Designing a minibinder against a Pseudomonas phage tail assembly chaperone

The site on this Pseudomonas phage tail assembly chaperone is mostly helical, and it mixes nonpolar side chains with glutamines, glutamates and arginines. A binder has to cover the oily surface while leaving each polar group either a partner or access to water.

Target sequence: MAKIKIAPAPTFGATVQIPRVGGESLAVGFTFKYLDRLALAAFIDQQQADAQVLVEGVDKRTVVEQAQAEIDVQVKNMLTVVDQWDFEDALGEDSLRALATTFAGAPEAVMSAYFQAYREARLGN

Starting binder, 68 residues: DEEEEDILRFKLYFRRGNKTSSKEFDYSYPDDESFEEAYEEGYEEMQEIAAEYLADPDILSVIILAIN

This is the structural model for those sequences.
């Protein structure tokens, strides 16, 4: 008789509206990793630590350096929560960096969709 | 005791072109709620506010920082 295992973290899906310069948003399907309560708390703590570093350096960085630092953090966040996506590109650090660089506002759209869908997945509590 | 509330403060930094500006937001929570629960809920509310800013096409990014 098999013992019961705690299942791996589940996933959930959402459509992300990716903003485009000079055009309509592009609707792209994403699959996200479900973070349990401790993992979500750790993720938010990490985001706060990274945000502190970004803010502390604003006056000390060039515009390009600040953009690069922001993109690095954005890629890290998306790597943490994105499981799959409907872009033709294989999901990974390089393609997430291309997304963040190519579509200003796209990383924030991804993260907003993550938290919104996470809350919906927890309906009733 | 439930009339007493603690406050978490967040500062949202947003960039328009080559300028960065910021705005502070208070998140009130009951003093009998754990800090961890309040922080998670407050942070999620800040994500919703950030999404509202990003609806403006001139806003390139929003950084959320707890400053309490």
């Amino acid at each position: 008789m098999a013992k019961i295992k705690i299942a791996p973290a589940p996933t959930f899906g959402a459509t992300v509206q990716i903003p485009r310069v000079g055009g309509e948003s592009l609707a792209v399907g994403f699959t996200f990793k479900y973070l349990d309560r401790l993992a979500l708390a750790a993720f938010i703590d990490q985001q706060q630590a990274d945000a502190q570093v970004l803010v502390e350096g604003v006056d000390k960085r060039t515009v390009v350096e600040q953009a690069q630092a922001e993109i690095d953090v954005q890629v890290k966040n998306m790597l943490t929560v994105v499981d799959q996506w409907d872009f033709e590109d294989a999901l990974g650090e390089d393609s997430l960096r291309a997304l963040a660089t190519t579509f200003a506002g796209a990383p924030e759209a991804v993260m907003s969709a993550y938290f919104q869908a996470y809350r919906e997945a927890r309906l009733g509590n | 005791d439930e009339e007493e509330e603690d406050i978490l403060r967040f500062k949202l930094y947003f960039r328009r072109g080559n300028k960065t500006s910021s705005k502070e937001f208070d998140y009130s929570y009951p003093d009998d709620e754990s800090f961890e629960e309040a922080y998670e809920e407050g942070y999620e509310e800040m994500q919703e506010i950030a999404a509202e800013y990003l609806a403006d096409p001139d806003i390139l990014s929003v950084i959320i920082l707890a400053i309490n």

All the structures and binding outcomes here are computed, not measured. Each variant makes one or more swaps in the working design, which is the best binder so far.

1. After I64V, L65A and A66S, how well does this binder bind? Probably less well than before. In the binder's third strand, L65 rests against target A51, Q52 and V55, while its two neighbours only graze the site. Alanine plausibly gives up that nonpolar cover, but the variant has no reliable modelled placement, and no swap can be singled out.

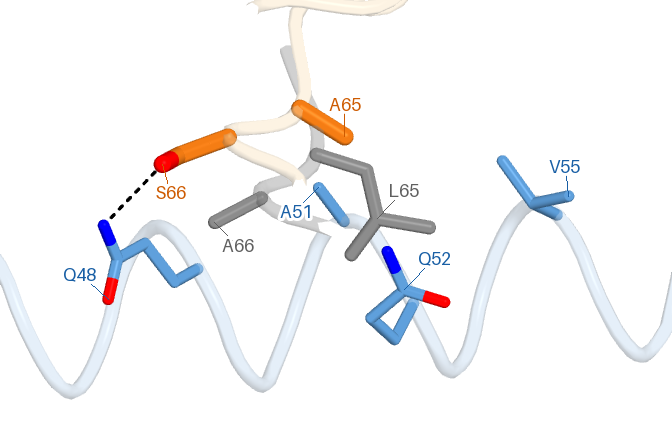
L65A and A66S beside target Q48, A51, Q52 and V55, with old side chains gray, new ones orange and target residues blue. In every panel, a dashed line is a polar contact in that particular model; the description keeps to bonds found in a majority of the models.

2. Are R15L, Y39D and A66E a gain, a loss or a wash? A predicted loss. Binder R15, in the first strand, forms a salt bridge with target E70, and Y39, in the helix, lies against target I44 and hydrogen-bonds to Q48. The new contacts are uncertain, but leucine cannot keep the salt bridge, and two added acids may be costly to bury.

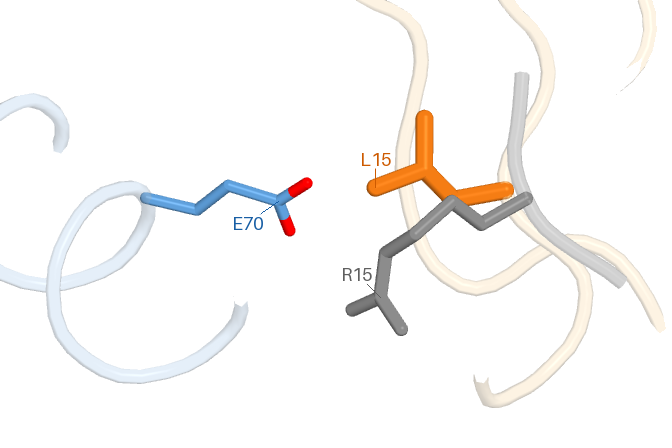
R15L near target E70, with the variant laid onto the earlier design's pose.

3. Do E40N, I63A and I64M compromise binding relative to the working design? Yes, they are predicted to. Binder E40 lies against target A41 and I44, and binder I63 covers target A51 and L54. Trimming the isoleucine could uncover that nonpolar patch, although this complex is too uncertain to show it.

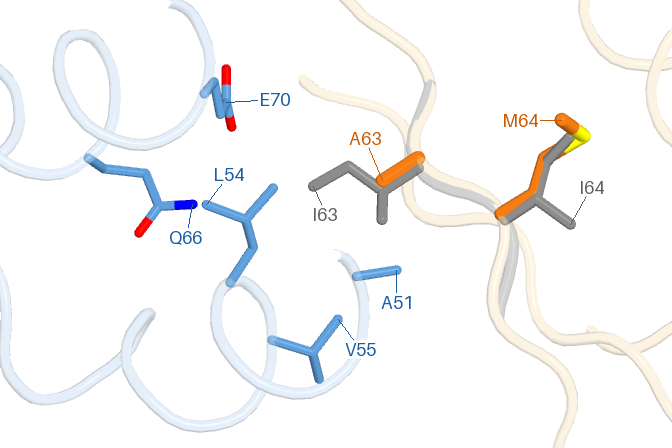
I63A and I64M laid onto the earlier design's pose, near target A51, L54, V55, Q66 and E70.

4. Can N18I, S61L and A66T be made without losing binding? No, predicted binding drops. Binder S61, in the third strand, donates a hydrogen bond to target E70, while the other two positions hardly reach the target. No dependable arrangement emerges, but leucine would offer that carboxylate an oily neighbour in place of a hydroxyl.

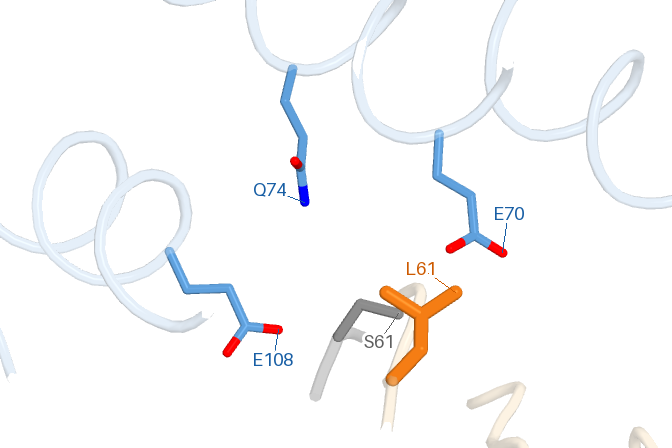
S61L with target E70, Q74 and E108.

5. What is the expected effect of Y13W, A51L and L65H? Essentially none, so the working design stays. Binder W13 still meets target V55, and H65 trades V55 for a hydrogen bond to target Q52. Binder L51 reaches target G105, E108 and A109, where alanine only brushed S112. Losses elsewhere, including the hydrogen bond from binder Y39 to target Q48, may cancel these additions.

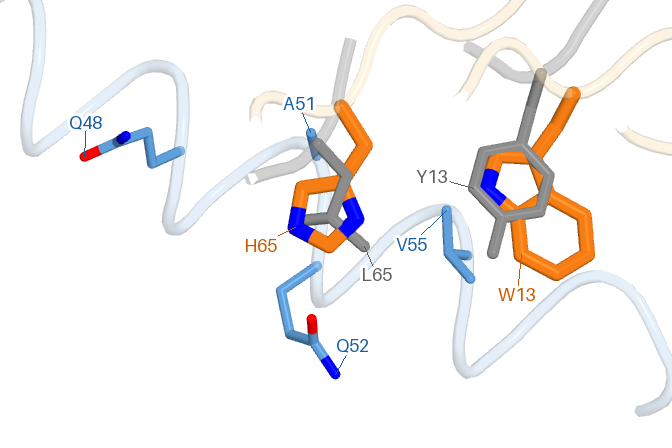
L65H and Y13W with target Q48, A51, Q52 and V55.

6. How do N18K, E37D and E40V alter recognition of the target? Predicted recognition improves greatly, and this becomes the working design. The binder shifts: where E40 met target A41 and I44, V40 nestles against target L40, F115 and Y118. Binder 37, previously almost out of contact, forms a salt bridge with target R122, and loop residue K18 settles onto target V63. Replacing a charge beside nonpolar surface is an attractive explanation, but the swaps share the credit.

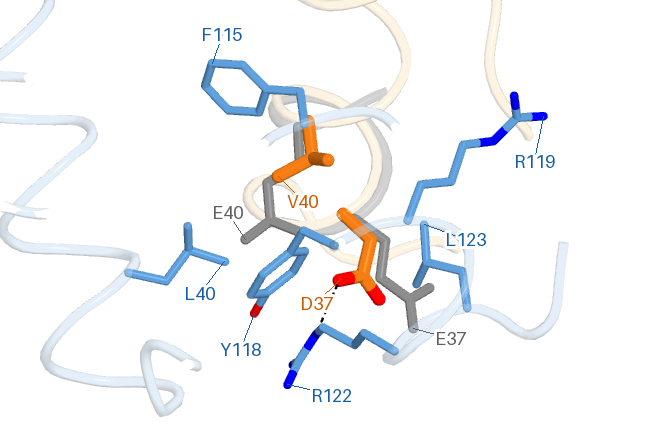
E40V and E37D with target L40, F115, Y118, R119, R122 and L123, the old binder laid onto the new pose.

7. After Y13S, R15S and L65V, how well does the binder bind? Probably far less well. In the working design, Y13 covers target V55, R15 pairs with target E70, and L65 lies across target Q48, A51 and Q52. Shortening them all likely strips much of the sheet's grip, and the variant cannot be placed with confidence.

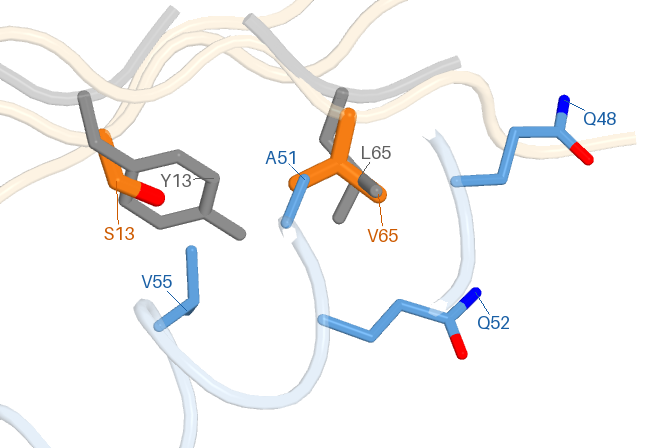
L65V and Y13S with target Q48, A51, Q52 and V55.

8. Do D37Q, V40T and Y43T add up to a gain, a loss or a wash? A computed loss. Binder Q37 touches target R122 without the salt bridge. Both threonines keep target F115, but T40 lets go of target L40 and Y118, and T43 of target Q47. Lost charge pairing and thinner nonpolar cover could each contribute.

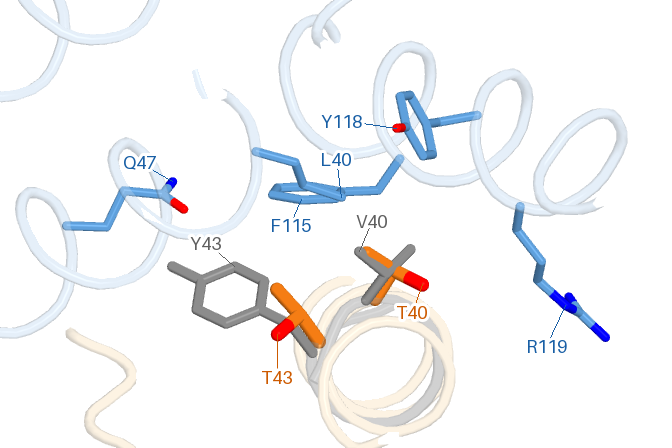
V40T and Y43T with target L40, Q47, F115, Y118 and R119.

9. Does T20V compromise binding? No, it is predicted to match the working design, and it is not kept. In the binder's second strand, threonine skims target V58 and valine sits against it more fully. That extra contact apparently adds little.

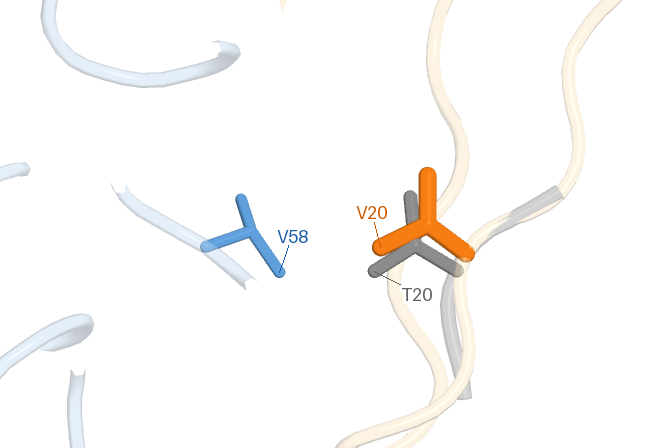
T20V with target V58.

10. Can Y13F, R15Y and S61Y go in without a cost to binding? No, predicted binding falls sharply. The binder shifts, with F13 spreading over target A51, L54 and V55, and Y61 keeping the hydrogen bond to target E70. However, Y15 cannot replace arginine's salt bridge to E70, and binder Y39 parts from target Q48. The added packing seems a poor exchange for these polar contacts.

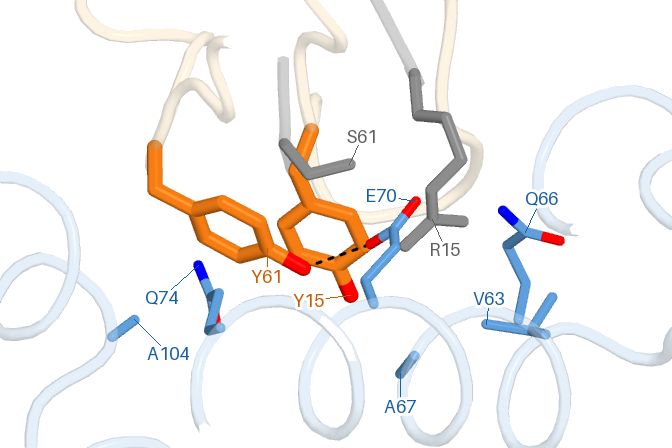
R15Y and S61Y with target V63, Q66, A67, E70, Q74 and A104.

11. What should Y43M, E48K and A66L do to binding? They are expected to enhance it, and all are carried forward. Binder M43 keeps target F115 but releases target Q47, and K48 only brushes target S112. Binder L66 retains a backbone hydrogen bond to target Q48 and now also leans on that residue, while binder F35 reaches target I44. Closer packing may explain the gain, though no swap is isolated.

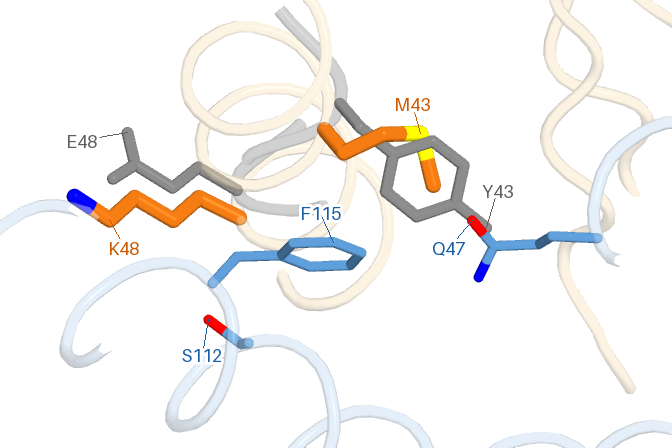
Y43M and E48K with target Q47, S112 and F115.

12. How does V40F alter recognition? Modelled recognition worsens. Valine sits among target L40, F115, Y118 and R119, whereas phenylalanine leaves R119 and adds target I44 and Y114. The contacts alone do not explain the decline, but the ring may be too bulky for the helices to sit comfortably together.

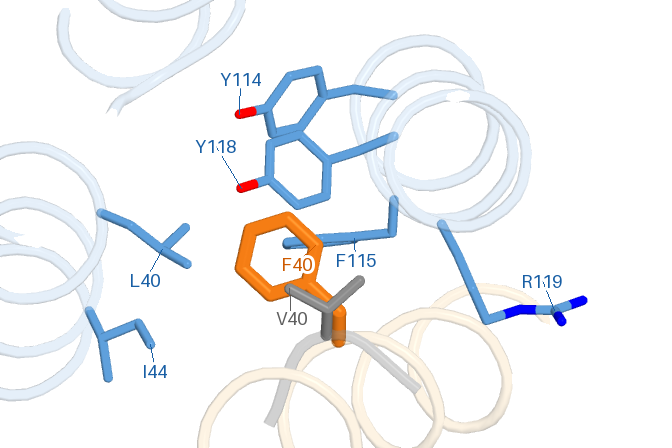
V40F with target L40, I44, Y114, F115, Y118 and R119.

13. With F35S, D37E and I63V, how well does the binder bind? Probably less well than the working design. Binder S35 loses target I44, and V63 holds target A51 and L54 but no longer reaches V55. Since E37 preserves the salt bridge to target R122, lost nonpolar contact is the likelier cause.

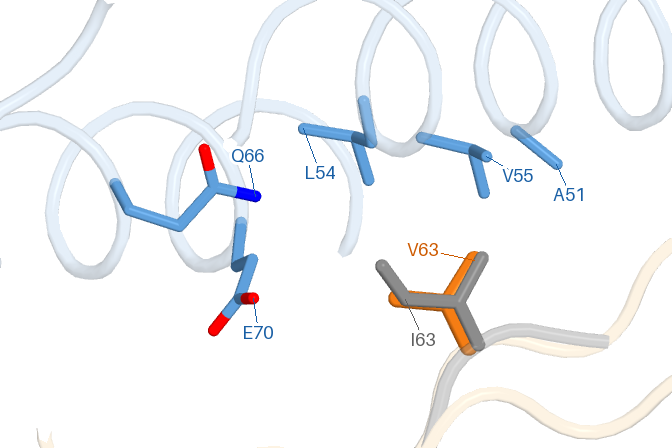
I63V with target A51, L54, V55, Q66 and E70.

14. Gain, loss or wash for Y39H, E44A and Q47N? A predicted gain, giving a new working design. Binder H39 keeps target I44 but drops tyrosine's hydrogen bonds to target Q47 and Q48. Binder A44 lies against target F115 and Q116, with a backbone hydrogen bond to S112, and binder N47 adds target M111. Target R119, formerly paired with binder E44, now pairs with binder E33 and E41. The smaller side chains may together let the helix seat more closely.

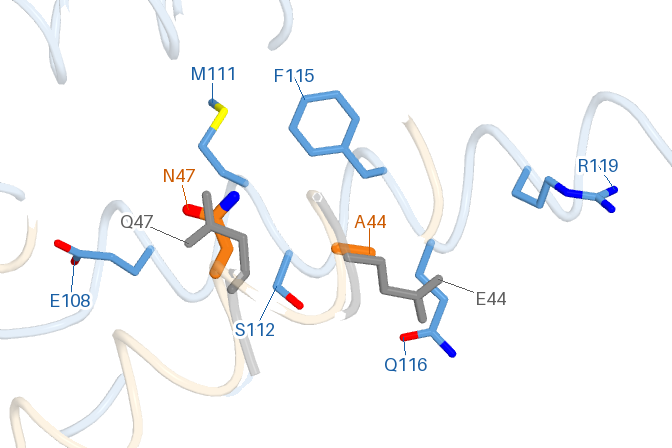
Q47N and E44A with target E108, M111, S112, F115, Q116 and R119.

15. Do D37Y, H39N and V40W compromise binding? Yes, the predicted loss is large. Binder Y37 forfeits the salt bridge to target R122, and N39 nearly loses target I44. W40 reaches well beyond valine's contact with target F115, yet, as with phenylalanine, its bulk may be a burden.

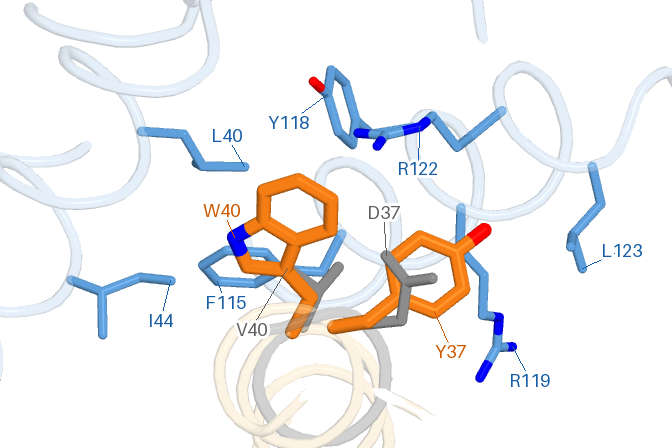
V40W and D37Y with target L40, I44, F115, Y118, R119, R122 and L123.

16. Can E41D be made without losing binding? Yes, binding is expected to hold steady, and the working design keeps E41. Either acid on the binder's helix lies against target R119 and forms a salt bridge with it, which suggests that this pairing tolerates a change in length.

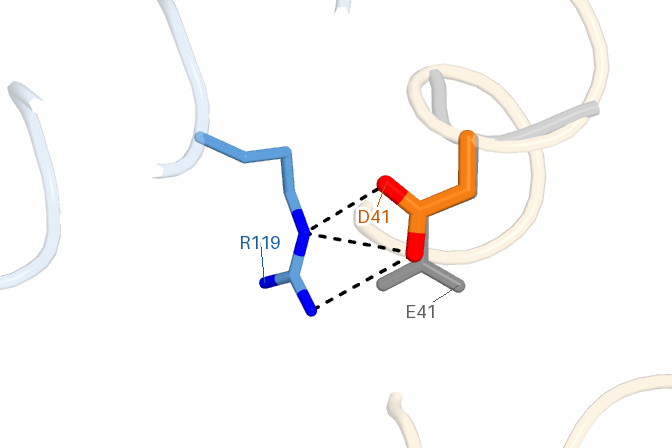
E41D with target R119.

17. What effect is expected from L60D? Better predicted binding, so the swap is kept. In the binder's third strand, leucine only grazes target V63, and aspartate has no lasting target contact. Binder R15 gains target V58, and K18 hydrogen-bonds to the backbone of target R61, while binder E33 and D37 lose contacts with target R119. The benefit appears indirect, perhaps through adjustment of the neighbouring strand and loop.

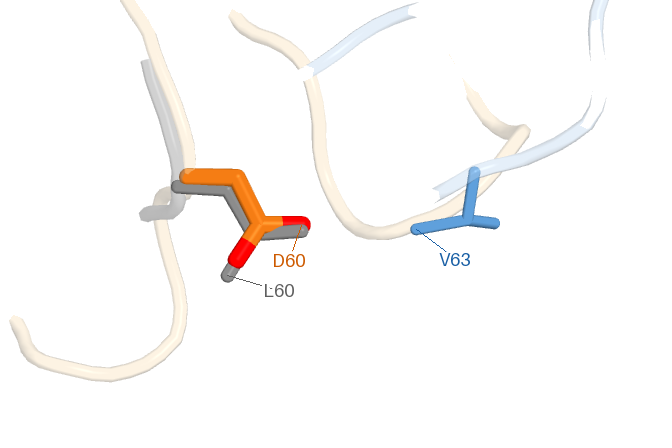
L60D with target V63.

The best design overall is this last variant, which is predicted to bind far better than the start. It carries N18K, E37D, Y39H, E40V, Y43M, E44A, Q47N, E48K, L60D and A66L.

Final sequence: DEEEEDILRFKLYFRRGKKTSSKEFDYSYPDDESFEDAHVEGMAEMNKIAAEYLADPDIDSVIILLIN

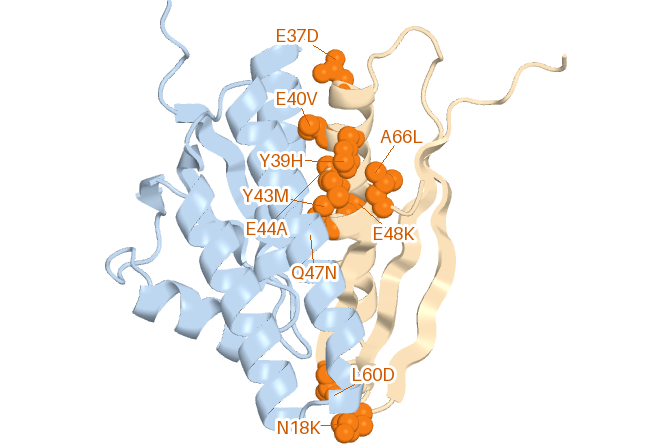
The whole final complex, with the target pale blue, the binder pale orange and side chains that differ from the start as orange spheres.

Along the binder's helix, the predictions favor modestly sized nonpolar side chains around target F115: valine at 40, methionine at 43 and alanine at 44. Flanking these, binder H39 meets target I44, and N47 meets target M111 and S112. Acids at binder 37 and 41 pair with target R122 and R119, and either acid serves at 41.

On the binder's sheet, they favor an aromatic residue at 13 and full-length aliphatic side chains at 63 and 65, covering the patch around target A51, L54 and V55. Target E70 is served by arginine at binder 15 and a small hydrogen-bond donor at 61. At the rim, binder K18 reaches a target loop, and aspartate is preferred to leucine at binder 60.

The predictions argue against large rings or polar side chains at binder 40, shortening the sheet's nonpolar side chains, and removing the charged partners of target E70 and R122. Most of these preferences are inferred from grouped swaps, with the most direct support for valine over phenylalanine at binder 40 and for aspartate at 60. Touching more of the target does not by itself improve predicted binding.